The target is a bacterial acylphosphatase.

Target sequence: MPVASRRIVVSGFVQGVGFRAFVLREAQRLGVRGRVWNRPDGRVEAILEHEDAETLAALIQRIEAGPGRVDSVQVSEGAEHGFSDFQITTPQGQV

Starting nanobody, numbered sequentially along its chain: QVQLQESGGGLVQAGGSLRLSCAASGRTSILILMGWFRQAPGKEREFVAAVSQSQRITYNADSVKGRFTISRDNAKNTVSLQMNSLKPEDTAVYYCAASKSADYLLSYFDYWGQGTQVTVSS

Here is the predicted structure of the unmutated complex.
Amino acid sequence: MPVASRRIVVSGFVQGVGFRAFVLREAQRLGVRGRVWNRPDGRVEAILEHEDAETLAALIQRIEAGPGRVDSVQVSEGAEHGFSDFQITTPQGQV
Amino acid sequence: QVQLQESGGGLVQAGGSLRLSCAASGRTSILILMGWFRQAPGKEREFVAAVSQSQRITYNADSVKGRFTISRDNAKNTVSLQMNSLKPEDTAVYYCAASKSADYLLSYFDYWGQGTQVTVSS
């Protein structure tokens, strides 16, 4: 099965409110691999990978319900990176 | 049964803007995604943008990211596509589409409009 990949950018009051930890927990629960990080502009960005595109859609719906205030979630096709787990990173890729 | 009707297409000069609209009728409460695809002559139909039933989750093709904005009005059962900074390569027939699935793959869209022509002159 090919791996589906999505890049998301979440706008709103989403930094400093446990949002990345929430995304990590939901991704682990659904078996989604990838990375999530804070952007310098106050948004949260993530790359999400899974074999089942509907599983990625389910995770994105959970992310919309995350802590703080989610104003919008922008989704685009991601490049496949082949992540083996899900981690919180910095913008520079540090865990 | 769901019916989709597009409007707002036309001829515009490069750098210009157009706003497409799509009205949905019938059993619209089952529609998870509404959005737009386009097809240029001799090319395959490609995804442009979609928006969720919550109106807050948007999907955009990389080729239109930052230039096109999709919005959805559930009270009016419409989806709109604001197209700014238009380029000749945006010339295509634009199709409104709707899906009962939360993913934007072409095969998941079961409901289609008849299409509206957008032509961007250089």

Every structure and effect described here is computed, and none comes from a binding measurement.

What does I32Y + T58I do to the starting nanobody in round 1?

Prediction: Computed binding goes up, and this design becomes the parent, the best so far and the base for further mutations. In CDR1, Ile32 has no steady contact, whereas Tyr32 hydrogen-bonds to Gln61 on a target helix. In CDR2, Ile58 keeps threonine's backbone hydrogen bonds to the target strand at Val73 and Val75 and adds packing against Gln74. Either mutation could explain the gain. Meanwhile, the binder's Asp103 loses its salt bridge to target Arg6 and settles near the like-charged target Glu54.

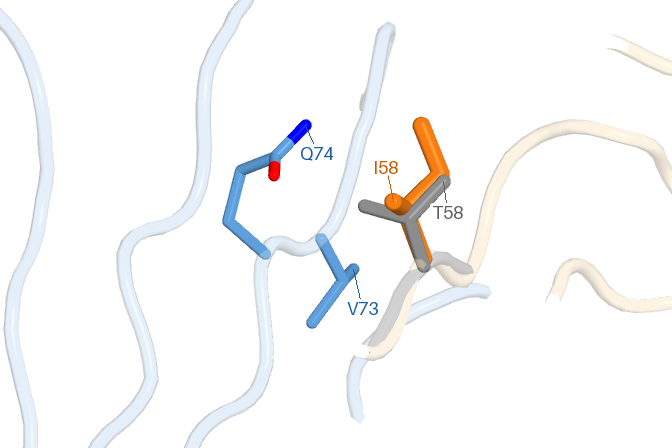
T58I beside target Val73 and Gln74, with the old side chain in gray, the new one in orange and target residues in blue. Each close-up shows one of several predicted models, with close polar atoms joined by dashes; the discussion ignores those that don't recur across predictions.

How does S99A, in CDR3, fare in round 2?

Prediction: It scores level with the parent, which stays. Neither serine nor alanine makes steady contact with the target, so the hydroxyl seems dispensable. The binder's Tyr104 loses its contacts with target Arg6 at no evident cost.

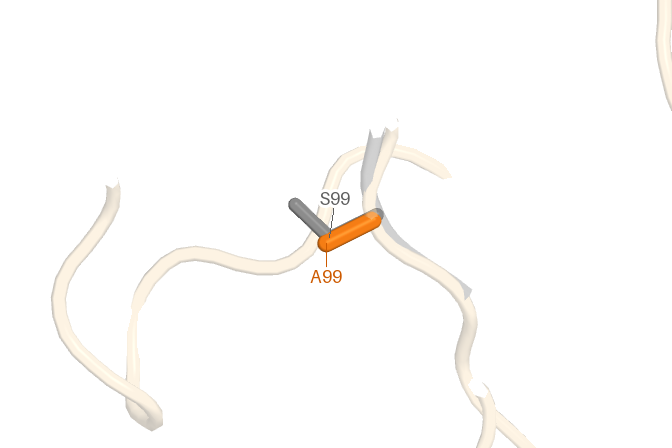
S99A, with no target residue near enough to draw.

What follows from Y59D, in CDR2, in round 3?

Prediction: The variant is predicted to bind far worse and is dropped. Tyr59 rests against target Val75, but with aspartate the complex cannot be modelled reliably. A short, charged side chain is probably a poor replacement for a ring covering that nonpolar surface.

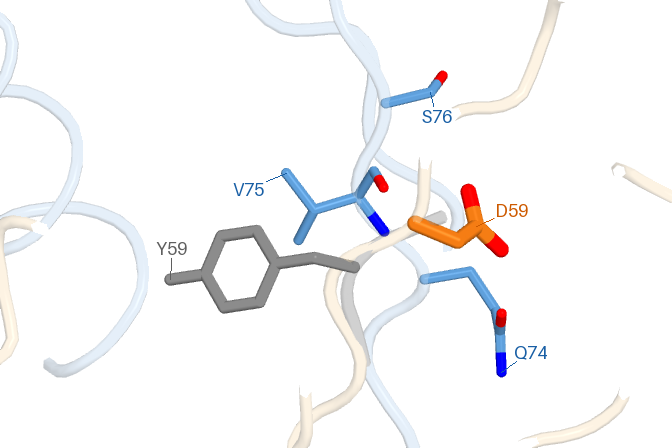
Y59D, overlaid on the parent's pose, with target Gln74, Val75 and Ser76.

Round 4 combines S54A + D103K. Which way does the calculation go?

Prediction: The pair is strongly disfavored, so the parent stands. In CDR2, Ser54 hydrogen-bonds to target Glu64, which alanine, lacking a hydroxyl, only grazes. In CDR3, Lys103 removes the like-charge pairing with target Glu54 and lies against it, but forms no salt bridge. Tyr104 also loses hold of target Arg6. The missing serine bond is a plausible cause, though the two mutations cannot be separated.

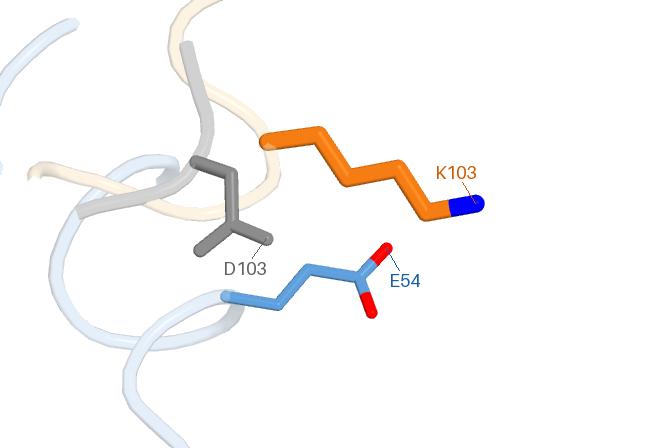
D103K beside target Glu54.

What is the effect of S107K, in CDR3, in round 5?

Prediction: It is positive, and Lys107 joins the parent. Neither the old nor the new side chain touches the target steadily, and the binder's Tyr104 loses its hydrogen bond to target Arg6. The contacts do not explain this gain.

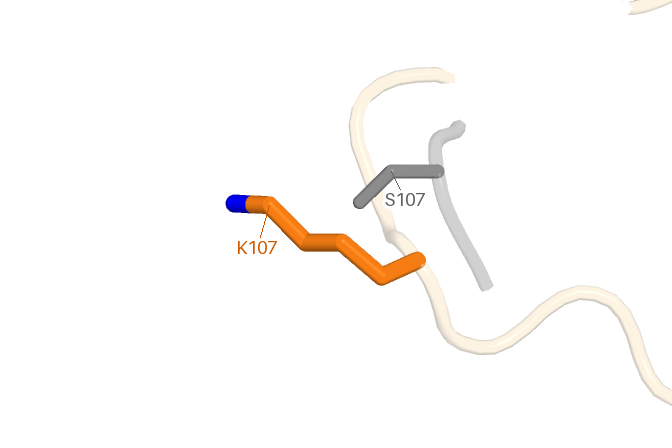
S107K, with no target residue within drawing range.

How does I58T + Y59S compare with the parent in round 6?

Prediction: It scores far below and is set aside. Thr58 keeps the backbone pairing and trades packing against target Gln74 for a hydrogen bond. Ser59 still touches target Val75 and bonds to its backbone, but the binder's Asn60 loses its own backbone bond there, and Ile57 loses contact with target Gln61. The new polar contacts apparently cannot replace the larger, more hydrophobic side chains along this strand.

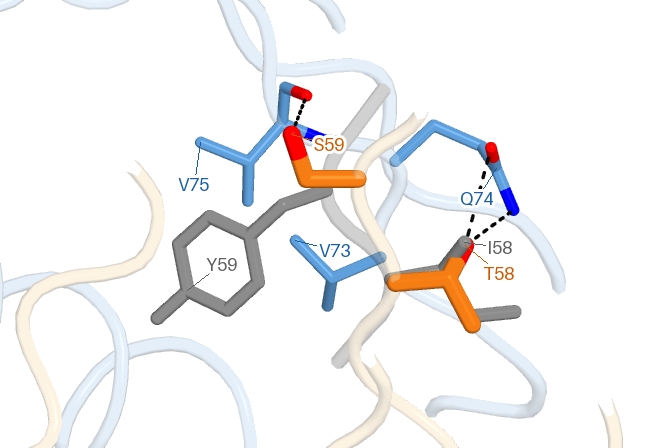
I58T + Y59S with target Val73, Gln74 and Val75.

Where does I57H, in CDR2, leave the design in round 7?

Prediction: Computed binding drops sharply, and the parent keeps Ile57. That isoleucine nestles against Ile60, Gln61 and Glu64 on the target helix, while the histidine variant has no dependable placement on the target. The site probably suits a branched aliphatic group better than a flat, polar ring.

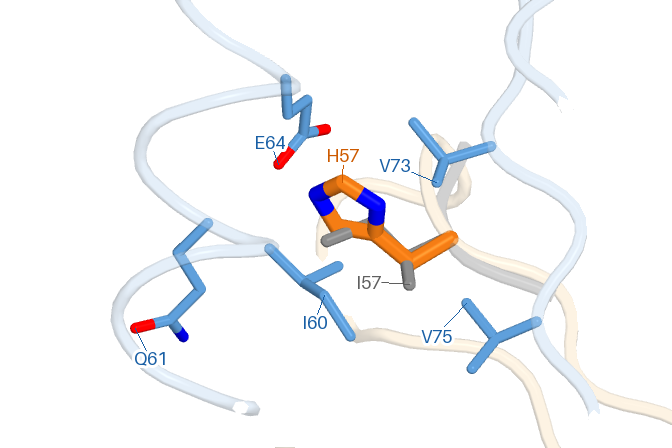
I57H, overlaid on the parent's pose, with target Ile60, Gln61, Glu64, Val73 and Val75.

And what of S54R + I57Y in round 8?

Prediction: This variant is predicted to bind much worse and is discarded. Ser54's bond to target Glu64 and Ile57's fit against the helix give way to an uncertain complex. Arginine could in principle pair with the glutamate, but both replacements are bulkier, so crowding at either position is a possible explanation.

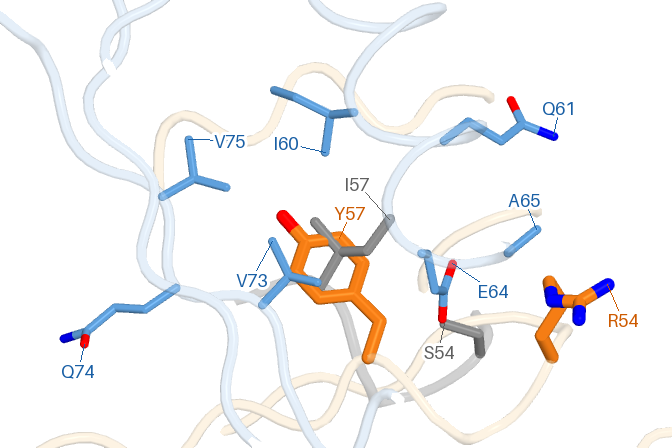
S54R + I57Y with target Ile60, Gln61, Glu64, Ala65, Val73, Gln74 and Val75.

What happens with R56K, in CDR2, in round 9?

Prediction: Computed binding is about unchanged, and the parent retains arginine. Arg56 lies against target Glu64 and Asp71, forms a salt bridge with Glu64 and pairs backbone to backbone with Val73. Lysine keeps the packing and backbone pairing, and has a hydrogen bond to the backbone of target Val70 in place of the bridge. A long, positive side chain seems sufficient here, even without that particular salt bridge.

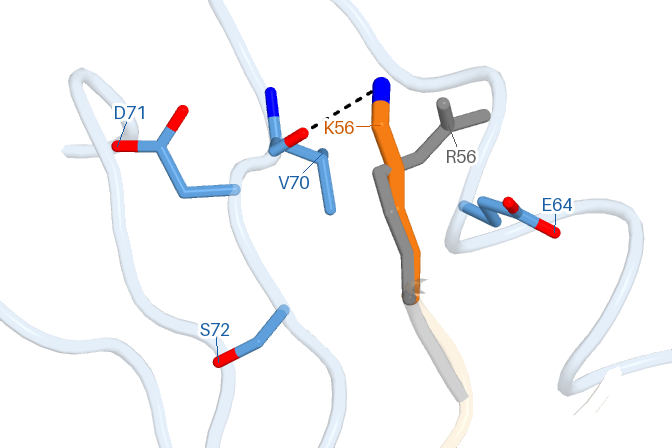
R56K with target Glu64, Val70, Asp71 and Ser72.

Round 10 applies Y32I + I58T. How does it score?

Prediction: It falls below the parent, which stays. Restoring these starting residues removes Tyr32's hydrogen bond and packing with target Gln61, along with Ile58's packing against target Gln74. The backbone pairing at position 58 survives. This agrees with round 1, now with Lys107 present, but still does not show which position matters more.

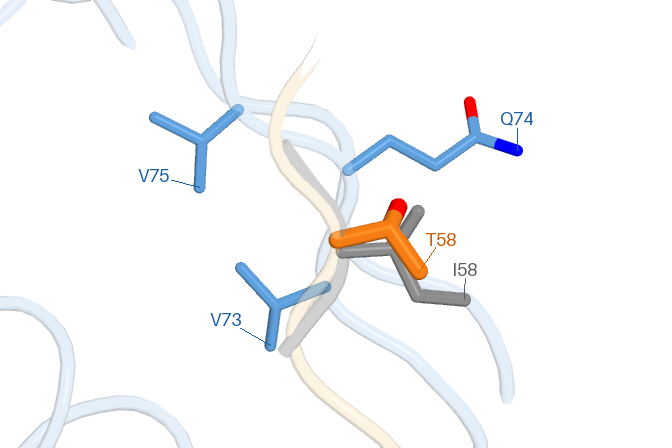
I58T with target Val73, Gln74 and Val75.

What does Y32L + I58L bring in round 11?

Prediction: The effect is strongly negative, and neither mutation is kept. The parent's contacts with target Gln61 and the strand can no longer be traced, because the modelled complex is unreliable. Leucine cannot make tyrosine's hydrogen bond, and it lacks the beta branching that makes isoleucine and threonine comfortable in a strand. Either difference may contribute.

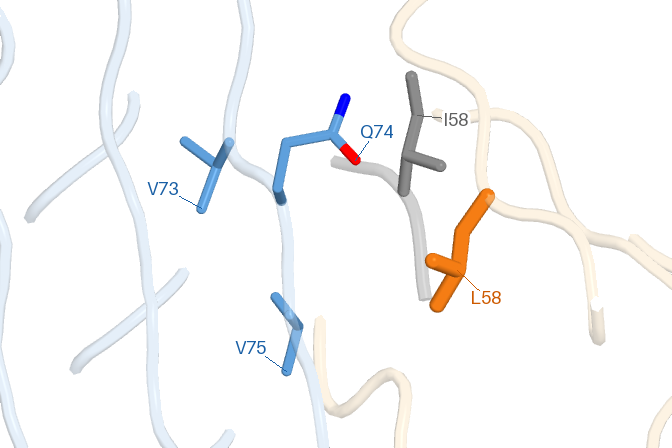
I58L with target Val73, Gln74 and Val75.

How does the calculation treat R56E in round 12?

Prediction: Computed binding goes down steeply, so Arg56 remains. Where arginine bridges to target Glu64 and lies against Asp71, glutamate leaves the binder without a trustworthy position. Repulsion from these acidic residues is the likely reason, which also fits the tolerance for lysine in round 9.

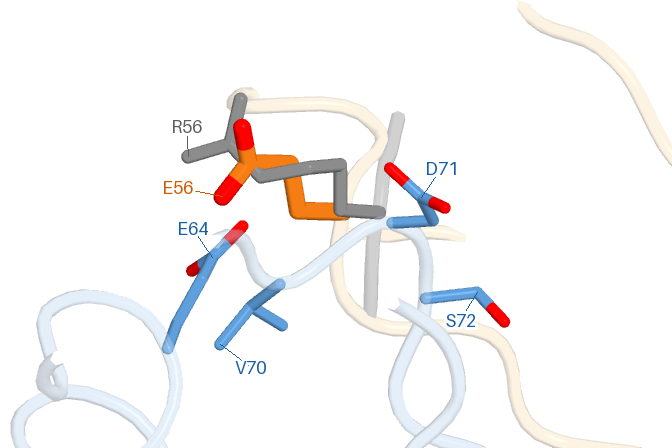
R56E with target Glu64, Val70, Asp71 and Ser72.

What comes of D103E in round 13?

Prediction: The design is predicted to bind better and becomes the parent. Asp103 sits close to the like-charged target Glu54. Glutamate, one methylene longer, instead forms a salt bridge with target Arg6 and rests against Ala53. The extra reach probably lets the same charge meet a complementary partner while avoiding a repulsive one.

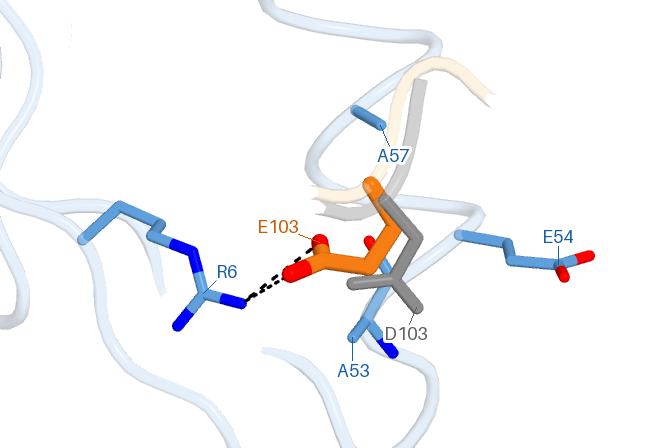
D103E with target Arg6, Ala53, Glu54 and Ala57.

In round 14, what does S54Q change?

Prediction: It scores well below the parent and is not carried forward. Glutamine can donate hydrogen bonds, yet it only brushes target Glu64, to which serine bonds. The binder's Glu103 also loses its contacts with target Arg6 and Ala53. With only one mutation present, this suggests that a longer side chain at position 54 unsettles the wider interface.

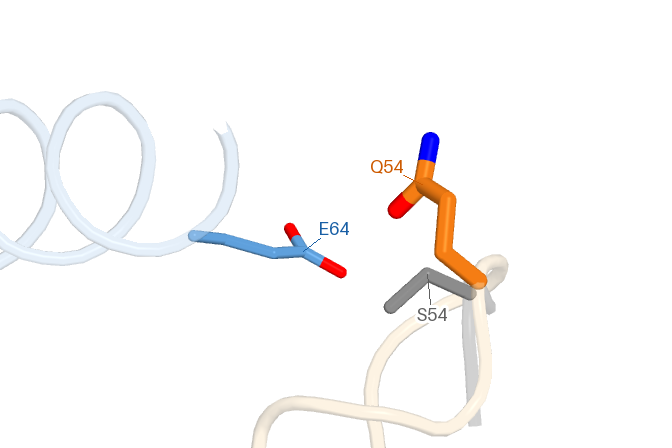
S54Q beside target Glu64.

How does Y32F + Y104W turn out in round 15?

Prediction: Computed binding goes down, leaving the parent in place. Phe32 still leans on target Gln61 but has no hydroxyl to bond with it. In CDR3, Trp104 lies against target Arg6, as tyrosine does. The lost hydrogen bond is the visible difference, although a cost from the larger tryptophan cannot be excluded.

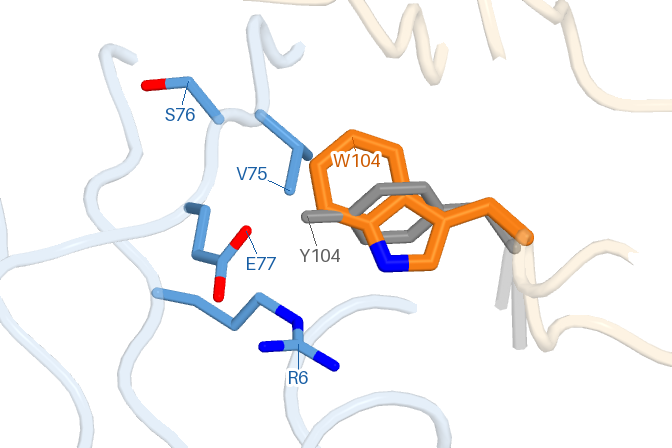
Y104W with target Arg6, Val75, Ser76 and Glu77.

What is the verdict on E103L in round 16?

Prediction: The calculation disfavors it, and Glu103 stays. Leucine gives up the salt bridge to target Arg6 and makes only glancing contact with Ala53 and Glu54. The binder's Tyr104 also leaves Arg6, and Ile57 leaves target Val73. Together with round 13, this suggests that position 103 benefits from both negative charge and reach.

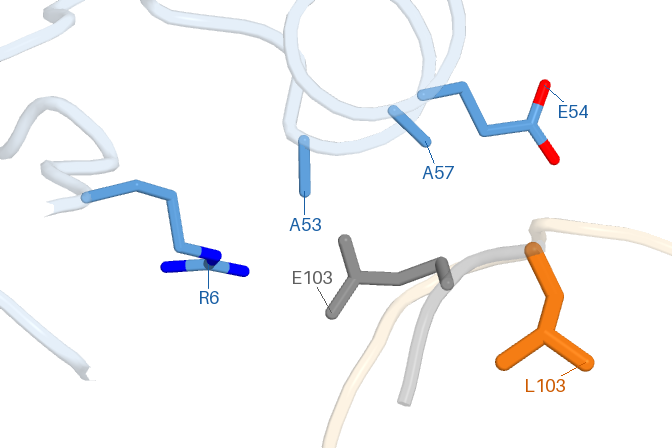
E103L with target Arg6, Ala53, Glu54 and Ala57.

What does S54H do in round 17?

Prediction: It is predicted to bind far worse, so the parent is unchanged. Histidine scarcely reaches target Glu64, and serine's hydrogen bond is gone. The binder's Glu103 again loses target Arg6 and Ala53, ending up near Glu54, while Tyr32 no longer lies against target Gln61. As with glutamine, a larger polar group seems unable to reproduce the small hydroxyl's geometry.

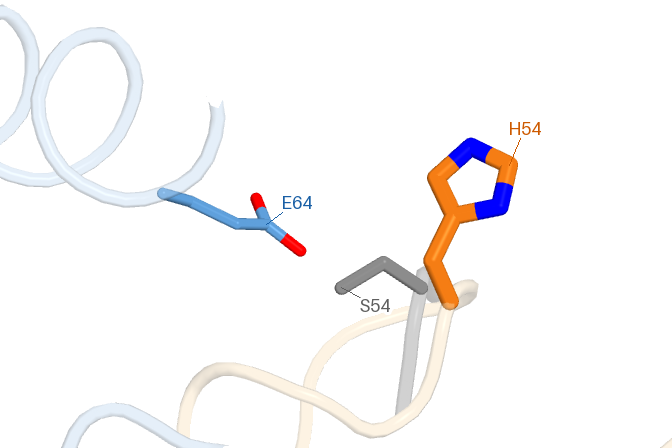
S54H beside target Glu64.

The best design overall is the one from round 13, carrying I32Y + T58I + D103E + S107K. It is predicted to bind far better than the starting nanobody, and its interface is modelled with confidence.

Final sequence: QVQLQESGGGLVQAGGSLRLSCAASGRTSILYLMGWFRQAPGKEREFVAAVSQSQRIIYNADSVKGRFTISRDNAKNTVSLQMNSLKPEDTAVYYCAASKSAEYLLKYFDYWGQGTQVTVSS

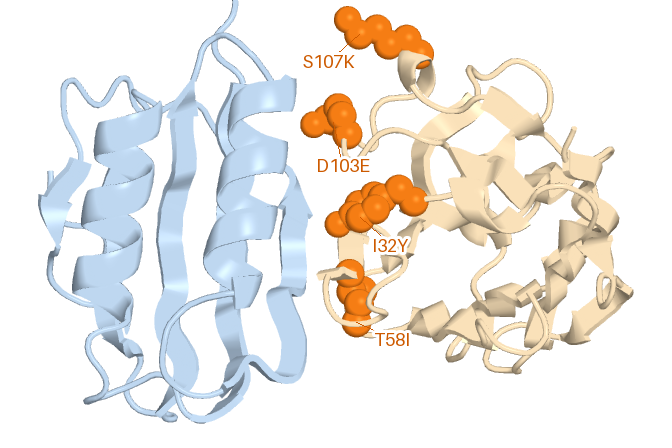
The final complex, with the target in pale blue, the binder in pale orange and side chains that differ from the start as orange spheres.

On this target, the predictions favor a binder that pairs with the exposed strand and grips the neighboring helix. Binder residues 56, 58 and 60 make backbone hydrogen bonds to target Val73 and Val75. Around them, the preferred side chains are a small hydroxyl at 54 for target Glu64, a long positive group at 56 beside Glu64 and Asp71, isoleucine at 57 between helix and strand, and tyrosine at 59 over Val75. Tyr32 against target Gln61 and Ile58 against Gln74 are favored as a pair.

In CDR3, the calculation prefers glutamate at 103, long enough to reach target Arg6. Tyr104 also lies against Arg6, and Tyr108, which no round tests, hydrogen-bonds to target Glu54. Lys107 is favored for reasons the contacts do not reveal.

The changes to avoid, as predicted, are a negative charge at 56 or 59, larger residues at 54, rings at 57 and leucine at 103. Every variant that replaces Ser54, Ile57 or Tyr59, alone or with another mutation, scores far below its parent.